Shaping a nanobody against a bacterial MPN domain protein

The target is a bacterial MPN domain-containing protein, or possibly just one domain of it. The binding site combines a proline-containing loop with the strand and short helix near the end of the chain.

Target sequence: MRINFYDARIADDSRTILVKEKGINCESQKTDCPEEISRMLKTLLHMDELAEEHIYMIALNHTCKILGMFLISKGTVSESPASPREIFIRAALIGAVQIILCHNHPSGNPVPSECDMELTKRLKAGGELLNIRLADHIIIGRGSYLSFKEAKLL

Starting nanobody: QVQLVESGGGPVEAGGSLRLSCAASGRINSNYVMAWFRQAPGKEREFLSVLFLISSITSIADSVKGRFTMSRDPAKITVYLQMNGLKPEDTAVYYCAAQNLKGVSNVANANYYNDWGQGTQVTVSS

Modelled complex:
């Protein structure tokens, strides 16, 4: 399976477009298995080793195939200001019907913050309205992960 | 290694309330998760709630949402299960469990937990 990474950019006519930035070959991945997704994030992006918080979105089609991945935000701001607007614009442009939100905690502890809980609630509600379901939210720690779905937080 | 002692069980009338306590001691720290399970006669242990000690974030099973609430003592490692609107079908042995957080976040699965208390009986009469 090839996984493509996209960025959202402004075209000459001021419309938002998607630009493919890179592709990475990946062995067959199960998008319904949080442990396998966690392993993919560590292998492809080294998310357990990053010094700053990074938020990625994985966009999925009707058959749970990965349409692409997006870096949503990067930085040390304690309450990473990921916006549902930016997430859903990208999801809609690539034709996603499901999304998985992913991020790391540089501390190594994958337990969600209150900000993580609030963002997840907003994405769940927005996804229900737009029919772009939030399938899971996965937090990568050091040697560990937490899936909101598995932890009954979603 | 970790010792868990449940208390607060007993008989109660339908519609009543109980608060269960679980005091933890031994080699336990903020990197642990603590959970409540229950087991009715002849059934498997059923997940009720979990609390992450480092953040106090909780999750609660749909079957008891709105009636049961999990909380903790801010000064020591003691967790509570507040049970309101009790029904005869809530009759069970209630167990406290604890686990050092590790690579699989399957906290609603009883097999995730290595440390268990002896349980406290809750009996709800009609």
């Amino acid at each position: 399976m090839r996984i493509n990474f996209y960025d959202a950019r402004i075209a000459d006519d001021s419309r938002t477009i998607l630009v493919k930035e890179k592709g990475i070959n990946c062995e067959s991945q199960k998008t319904d298995c949080p442990e396998e997704i966690s392993r993919m994030l560590k292998t492809l992006l080294h998310m357990d080793e990053l010094a700053e918080e990074h938020i990625y979105m994985i966009a999925l089609n009707h058959t749970c195939k990965i349409l692409g991945m997006f870096l949503i935000s990067k930085g040390t701001v304690s309450e990473s200001p990921a916006s549902p607007r930016e997430i859903f614009i990208r999801a809609a442009l690539i034709g996603a019907v499901q999304i998985i939100l992913c991020h790391n905690h540089p501390s190594g502890n994958p337990v969600p913050s209150e900000c993580d809980m609030e963002l997840t609630k907003r994405l769940k509600a927005g996804g229900e309205l737009l029919n772009i379901r939030l399938a899971d939210h996965i937090i990568i720690g050091r040697g560990s992960y937490l899936s909101f779905k598995e932890a009954k937080l979603l | 290694q970790v010792q868990l002692v449940e208390s607060g069980g007993g008989p109660v009338e339908a519609g009543g309330s109980l608060r269960l306590s679980c005091a933890a001691s031994g080699r336990i720290n903020s990197n642990y998760v603590m959970a409540w399970f229950r087991q009715a006669p002849g059934k498997e242990r059923e997940f009720l709630s979990v609390l992450f000690l480092i953040s106090s974030i909780t999750s609660i099973a749909d079957s008891v949402k709105g009636r049961f609430t999990m909380s903790r003592d801010p000064a020591k490692i003691t967790v509570y299960l507040q049970m309101n609107g009790l029904k005869p079908e809530d009759t069970a042995v209630y167990y406290c469990a604890a686990q050092n957080l590790k690579g699989v976040s399957n906290v609603a699965n009883a097999n995730y937990y290595n440390d268990w208390g002896q349980g406290t009986q809750v009996t709800v009469s009609s």

Residues are numbered sequentially along each chain, not by an antibody scheme. Every structure and every effect on binding here is computed, not measured.

1. In the starting binder's CDR2, Ser59 hydrogen-bonds to the backbone of target Lys152 and rests against Lys152 and Leu153. Ser55 grazes target Val111 and Pro112, and Thr58 grazes Leu153. In the model, does S55T+T58L+S59Q tighten or loosen the complex? It loosens it, so the starting design stays. No reliable binding arrangement emerges, which leaves the cause open.

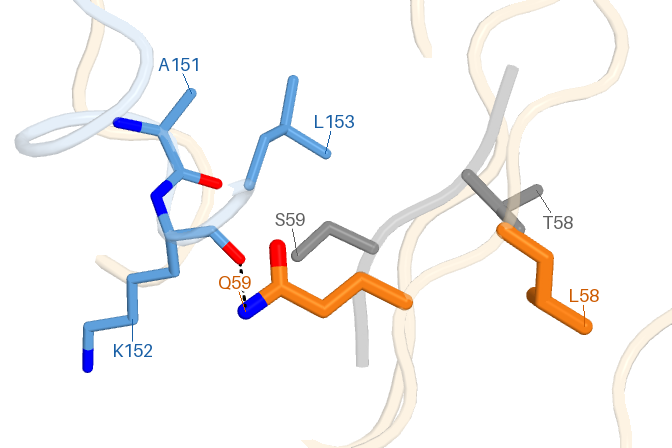
S59Q and T58L beside target Ala151, Lys152 and Leu153, with old side chains gray, new ones orange and target residues blue. Dashes in these pictures mark polar contacts in a single prediction; the description keeps to bonds found in a majority of the models.

2. In CDR3, Ser105 lies against target Leu146 and hydrogen-bonds to Glu150 and the Ser147 backbone. Gly103 skims the target's Gly143 to Tyr145, and Thr58 skims Leu153. Is predicted binding preserved in the T58D+G103A+S105E variant? No, it's reduced, and the variant is dropped. Its placement is uncertain, though a glutamate near target Glu150 could bring charge repulsion.

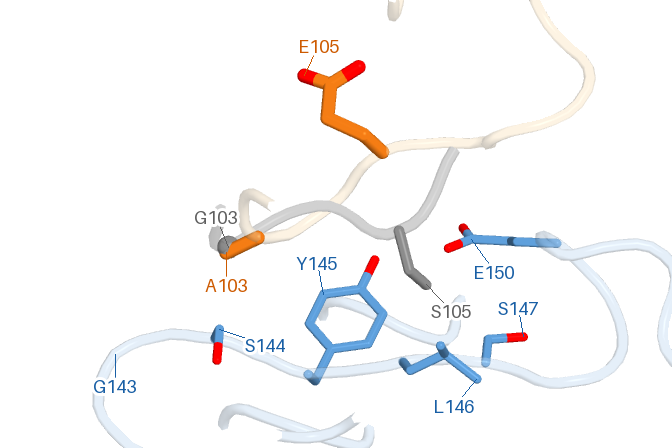
S105E and G103A beside the target stretch from Gly143 to Ser147 and Glu150.

3. Asn31 in CDR1 just reaches target Asn109, while Ser105 holds its bonds to Ser147 and Glu150. Does modelled binding survive N31Q+S105P intact? No, it weakens, and the starting design remains the best so far. The model cannot place this variant confidently. Proline lacks serine's hydroxyl and constrains the backbone, either of which might matter.

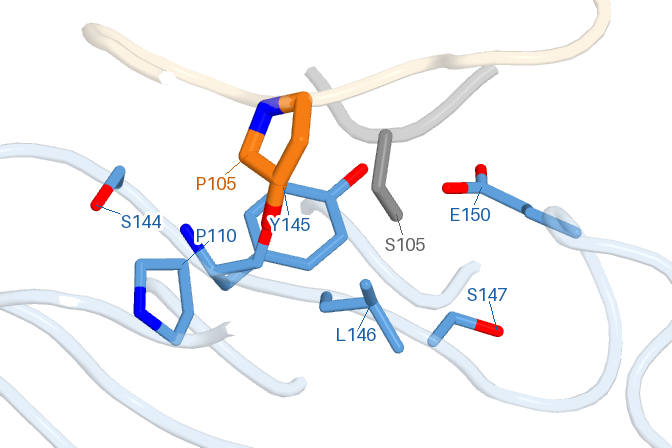
S105P near target Leu146, Ser147 and Glu150.

4. In CDR3, Leu101 sits against target Pro110, and Val104 brushes Glu35 and Tyr145. Does L101M+V104G tighten or loosen the computed complex? It tightens it greatly and becomes the best design so far. Met101 lies against target Val111, Gly103 gains backbone-to-backbone hydrogen bonds with Gly143 and Tyr145, and the Ser105 backbone bonds to Glu150. Losing the valine may let the loop settle along the target strand, but flexible methionine could contribute too.

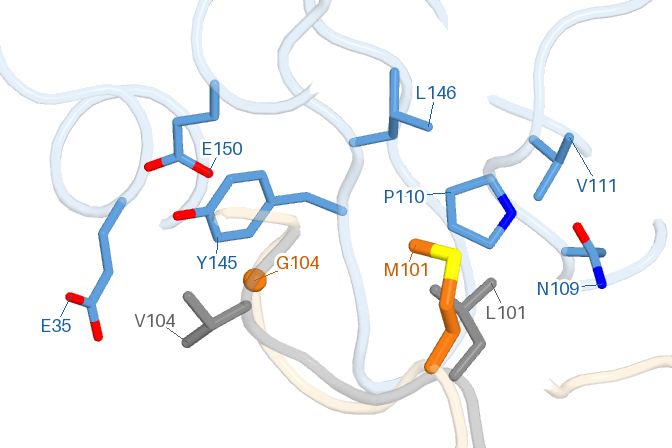
L101M and V104G among target Pro110, Val111, Tyr145 and Glu150.

5. Ile54 in CDR2 contacts target Asn109 and Val111, and Gly103 makes those new backbone bonds. Is predicted binding preserved with I54R+G103Y? No, it's greatly reduced, and neither edit is kept. Arg54 retains only Asn109, Tyr103 merely grazes target Ser144, and Ser105 loses Leu146 and Ser147. Despite some gains in CDR2, the bulkier residues appear to disturb the fit.

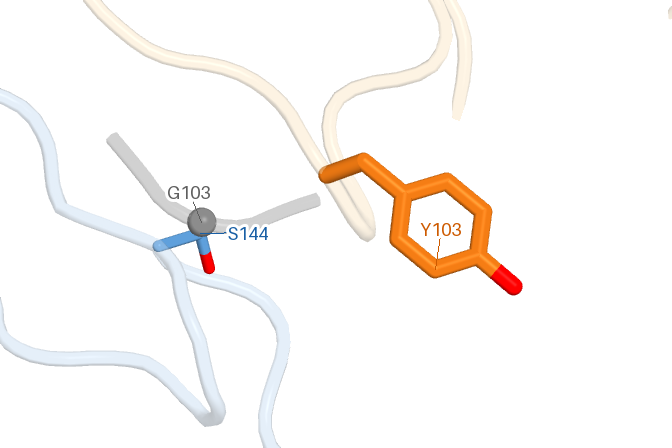
G103Y beside target Ser144, with the old binder laid onto the new pose.

6. Ser59 bonds to the backbone of target Lys152, and Ser105 to Ser147 and Glu150. Does modelled binding survive S59D+S105H intact? No, it weakens sharply, and both serines stay. No dependable complex is available to inspect, but their small hydroxyl side chains may be hard to replace.

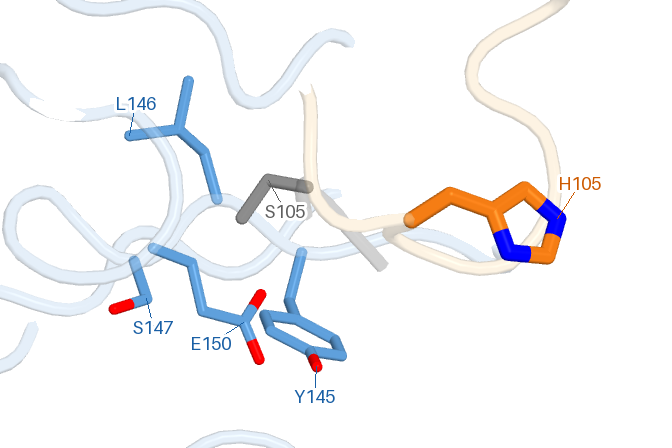
S105H near target Tyr145, Leu146, Ser147 and Glu150, with the variant laid onto the earlier pose.

7. In CDR3, Lys102 brushes target Gly143 and Ser144, Gly103 bonds to Gly143 and Tyr145, and the binder's Asn114 makes no lasting contact. In the model, does K102F+G103T+N114A tighten or loosen the complex? It loosens it, and the variant is set aside. Phe102 reaches target Gly108 and Asn109, but Thr103 has no steady partner and Ser105 loses its backbone bond to Glu150. The new contacts perhaps fail to repay those lost bonds.

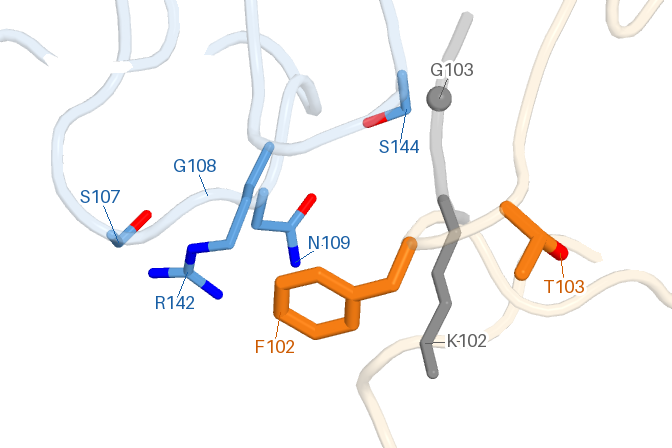
K102F and G103T near target Gly108, Asn109 and Ser144, with the old binder laid onto the new pose.

8. Ile57 in CDR2 nestles against target Pro112, Met117 and Leu153, while Ser55 skims Val111 and Pro112. Is predicted binding preserved in the S55R+I57F variant? No, it's much reduced, so both edits are discarded. Arg55 meets target Ser113, and Phe57 spans Pro112 to Glu114 and Met117 but leaves Leu153. CDR3 loses backbone bonds to target Tyr145 and Glu150, suggesting that bulk in one loop can unseat another.

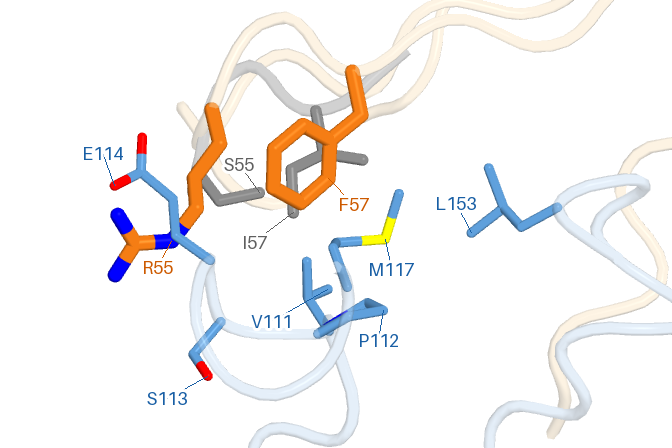
I57F and S55R beside target Pro112, Ser113, Glu114 and Met117.

9. Val33 in CDR1 has no steady target contact, and Ser55 still only skims Val111 and Pro112. Does modelled binding survive V33A+S55N intact? Yes, and it improves, giving a new best design so far. Asn55 hydrogen-bonds to the backbone of target Pro112, and Ile57 shifts from Pro112 to Ser113 and Glu114, although Gly103 loses its bond to Gly143. The amide's reach plausibly helps, but an indirect effect of Ala33 cannot be excluded.

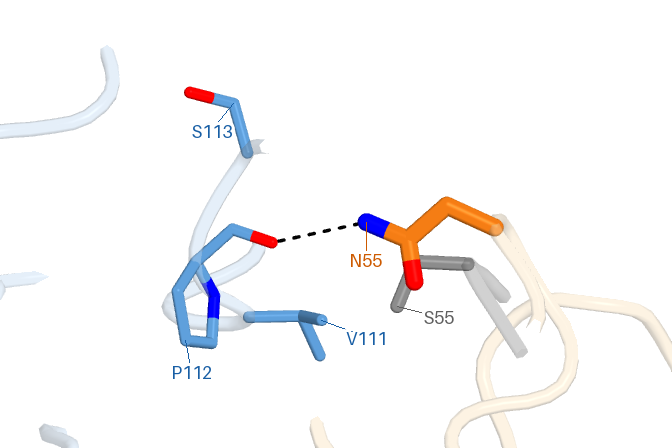
S55N beside target Val111, Pro112 and Ser113.

10. Asn31 now hydrogen-bonds to target Asn109, Gly104 grazes Ser144 and Tyr145, and Ser105 rests on Tyr145. Does N31H+G104L+S105V tighten or loosen the computed complex? It loosens it considerably and is not kept. His31 loses the hydrogen bond, and Leu104 and Val105 make only glancing contact. The larger side chains may hold CDR3 off the strand.

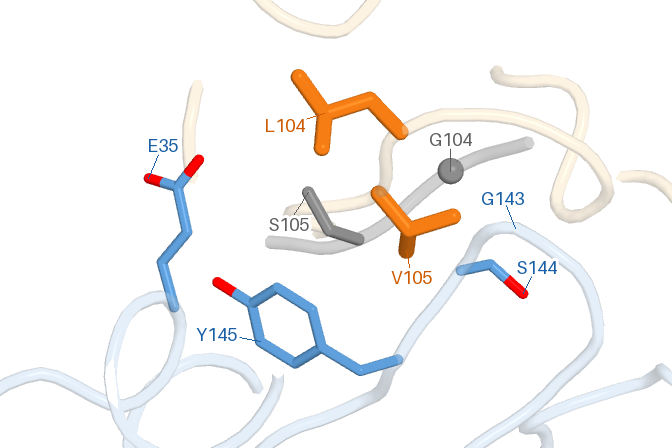
S105V and G104L near target Gly143, Ser144 and Tyr145.

11. Phe52 in CDR2 covers target Val111, Pro112 and Leu146, Asn31 bonds to Asn109, and Thr58 brushes Leu153. Is predicted binding preserved with N31S+F52L+T58F? No, it falls steeply, and the edits are dropped. The variant has no trustworthy placement. Leucine might cover this hydrophobic patch less well, though any of the edits could be responsible.

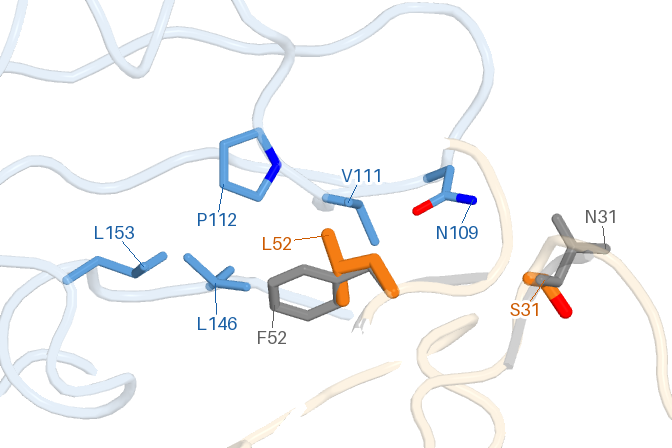
F52L and N31S near target Asn109, Val111, Pro112 and Leu146, with the variant laid onto the earlier pose.

12. Met101 lies against target Pro110 and Val111, its backbone bonding to Ser144, while Asn106 contacts Glu150. Does modelled binding survive M101L+N106P intact? No, it weakens greatly, so the best design so far stands. Leu101 only grazes target Val111 and Ser144, and Phe52 loses Pro112. Pro106 still meets Glu150, which hints that unbranched methionine matters, although proline could also distort the loop.

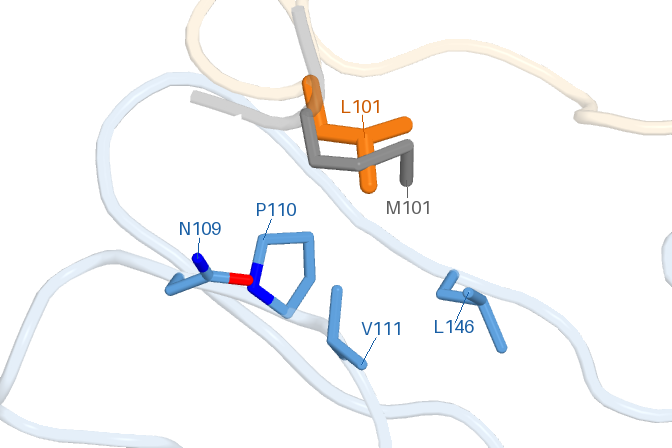
M101L beside target Pro110, Val111 and Leu146.

13. Ser59 bonds to the backbones of target Ala151 and Lys152 and touches Leu153, Gly103 skims Gly143 and Ser144, and Ser105 rests on Tyr145. In the model, does S59W+G103T+S105Y tighten or loosen the complex? It loosens it markedly and is set aside. Trp59 adds contact with target Met117 and Lys152 but loses the Ala151 bond, while Tyr105 stays on Tyr145. Asn31 loses its bond to target Asn109 and framework Phe47 leaves Lys152, so the large rings may be displacing the binder.

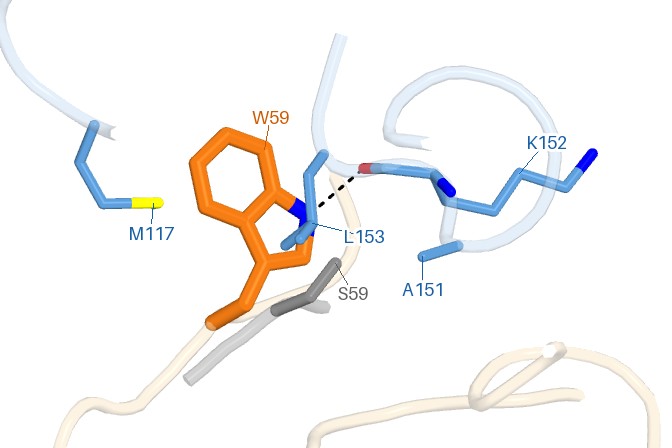
S59W among target Met117, Ala151, Lys152 and Leu153.

14. Phe52 still covers target Val111, Pro112 and Leu146, and Gly104 grazes Ser144 and Tyr145. Is predicted binding preserved in the F52Y+G104S variant? No, it's greatly reduced, and neither edit is retained. Without a confident arrangement, the cause is uncertain: tyrosine's hydroxyl may suit the nonpolar patch poorly, or serine may crowd CDR3.

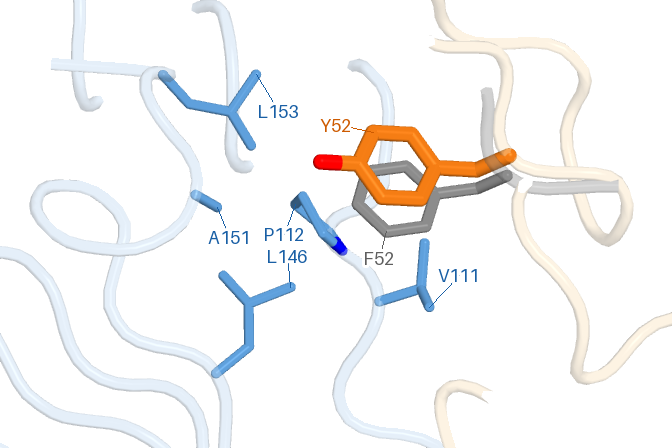
F52Y near target Val111, Pro112 and Leu146.

15. Lys102 brushes target Ser107 and Arg142 to Ser144, Gly103 skims Gly143 and Ser144, and the binder's Ala108 touches Lys152. Does modelled binding survive K102L+G103T+A108S intact? Yes, and it improves, so all three edits carry forward. Leu102 lies against target Asn109 and bonds through its backbone to Ser144, while Ser108 adds a hydrogen bond to the Glu150 backbone. These additions probably explain the gain, since Thr103 still makes only light contact and also appeared in two variants that fared worse.

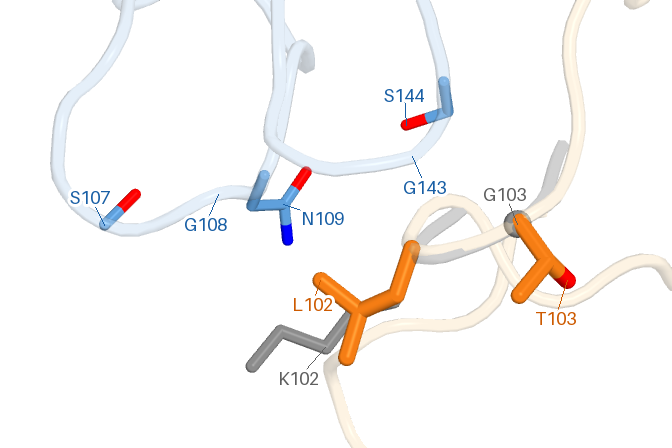
K102L and G103T near target Asn109, Gly143 and Ser144.

16. Asn31 bonds to target Asn109, and Gly104 lightly touches Ser144 and Tyr145. Does N31P+G104A tighten or loosen the computed complex? It loosens it greatly and is dropped. Ala104 presses against target Ser144 and Tyr145 and gains a backbone bond with Gly143, but Pro31 has no steady contact. Met101 and Leu102 both lose their bonds to target Ser144, and Met101 leaves Val111, so even a methyl group may shift the loop, unless the proline is responsible.

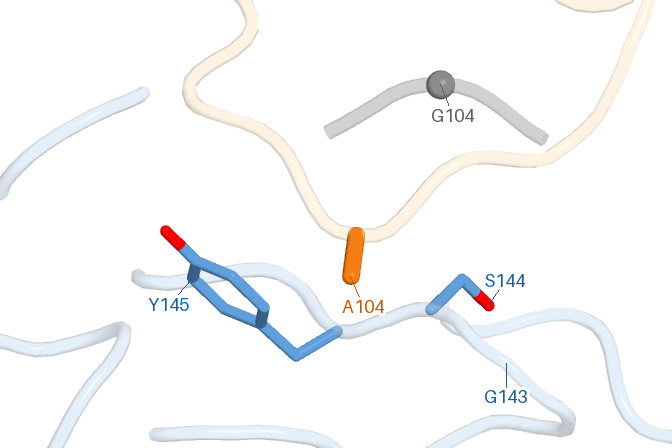
G104A beside target Gly143, Ser144 and Tyr145, with the old binder laid onto the new pose.

The best design overall is variant 15, carrying V33A+S55N+L101M+K102L+G103T+V104G+A108S. Its interface is confidently modelled, and it is predicted to bind far better than the start.

Final nanobody: QVQLVESGGGPVEAGGSLRLSCAASGRINSNYAMAWFRQAPGKEREFLSVLFLINSITSIADSVKGRFTMSRDPAKITVYLQMNGLKPEDTAVYYCAAQNMLTGSNVSNANYYNDWGQGTQVTVSS

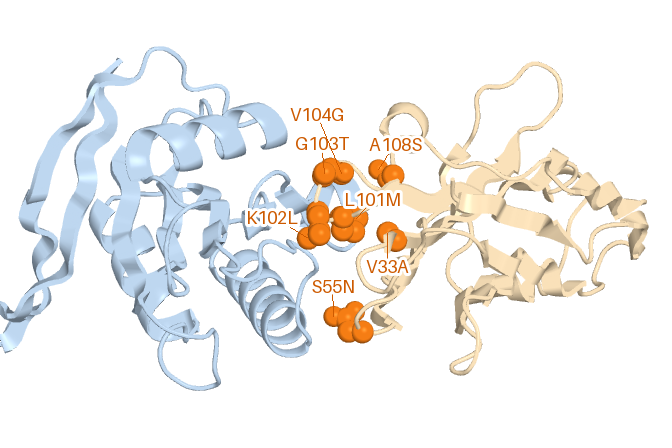
The whole final complex, with the target pale blue, the binder pale orange and side chains that differ from the start as orange spheres.

What does this target want from a binder? The predictions favor hydrophobic side chains along its loop and neighboring surface: the binder's Phe52, Ile54 and Met101 around target Val111, Ile57 against Met117, and Leu102 against Asn109. Toward the target's chain end, binder Ser105, Asn106, Val107 and Phe47 rest on Tyr145, Glu150, Ala151 and Lys152 respectively.

They also favor compact, neutral hydrogen-bonding residues. Binder Asn31 pairs with target Asn109, while Asn55, Ser59 and Ser108 reach the target backbone at Pro112, Ala151 and Lys152, and Glu150. Glycine at binder position 104 seems to leave room for the CDR3 backbone to bond with target Ser144.

The modelled results argue against arginine or added aromatic bulk in CDR2, any side chain at 104, and replacing Asn31, Phe52, Ser59 or Ser105. Because every variant combines edits, these are patterns rather than isolated effects, and extra contact at one position often comes with lost hydrogen bonds elsewhere.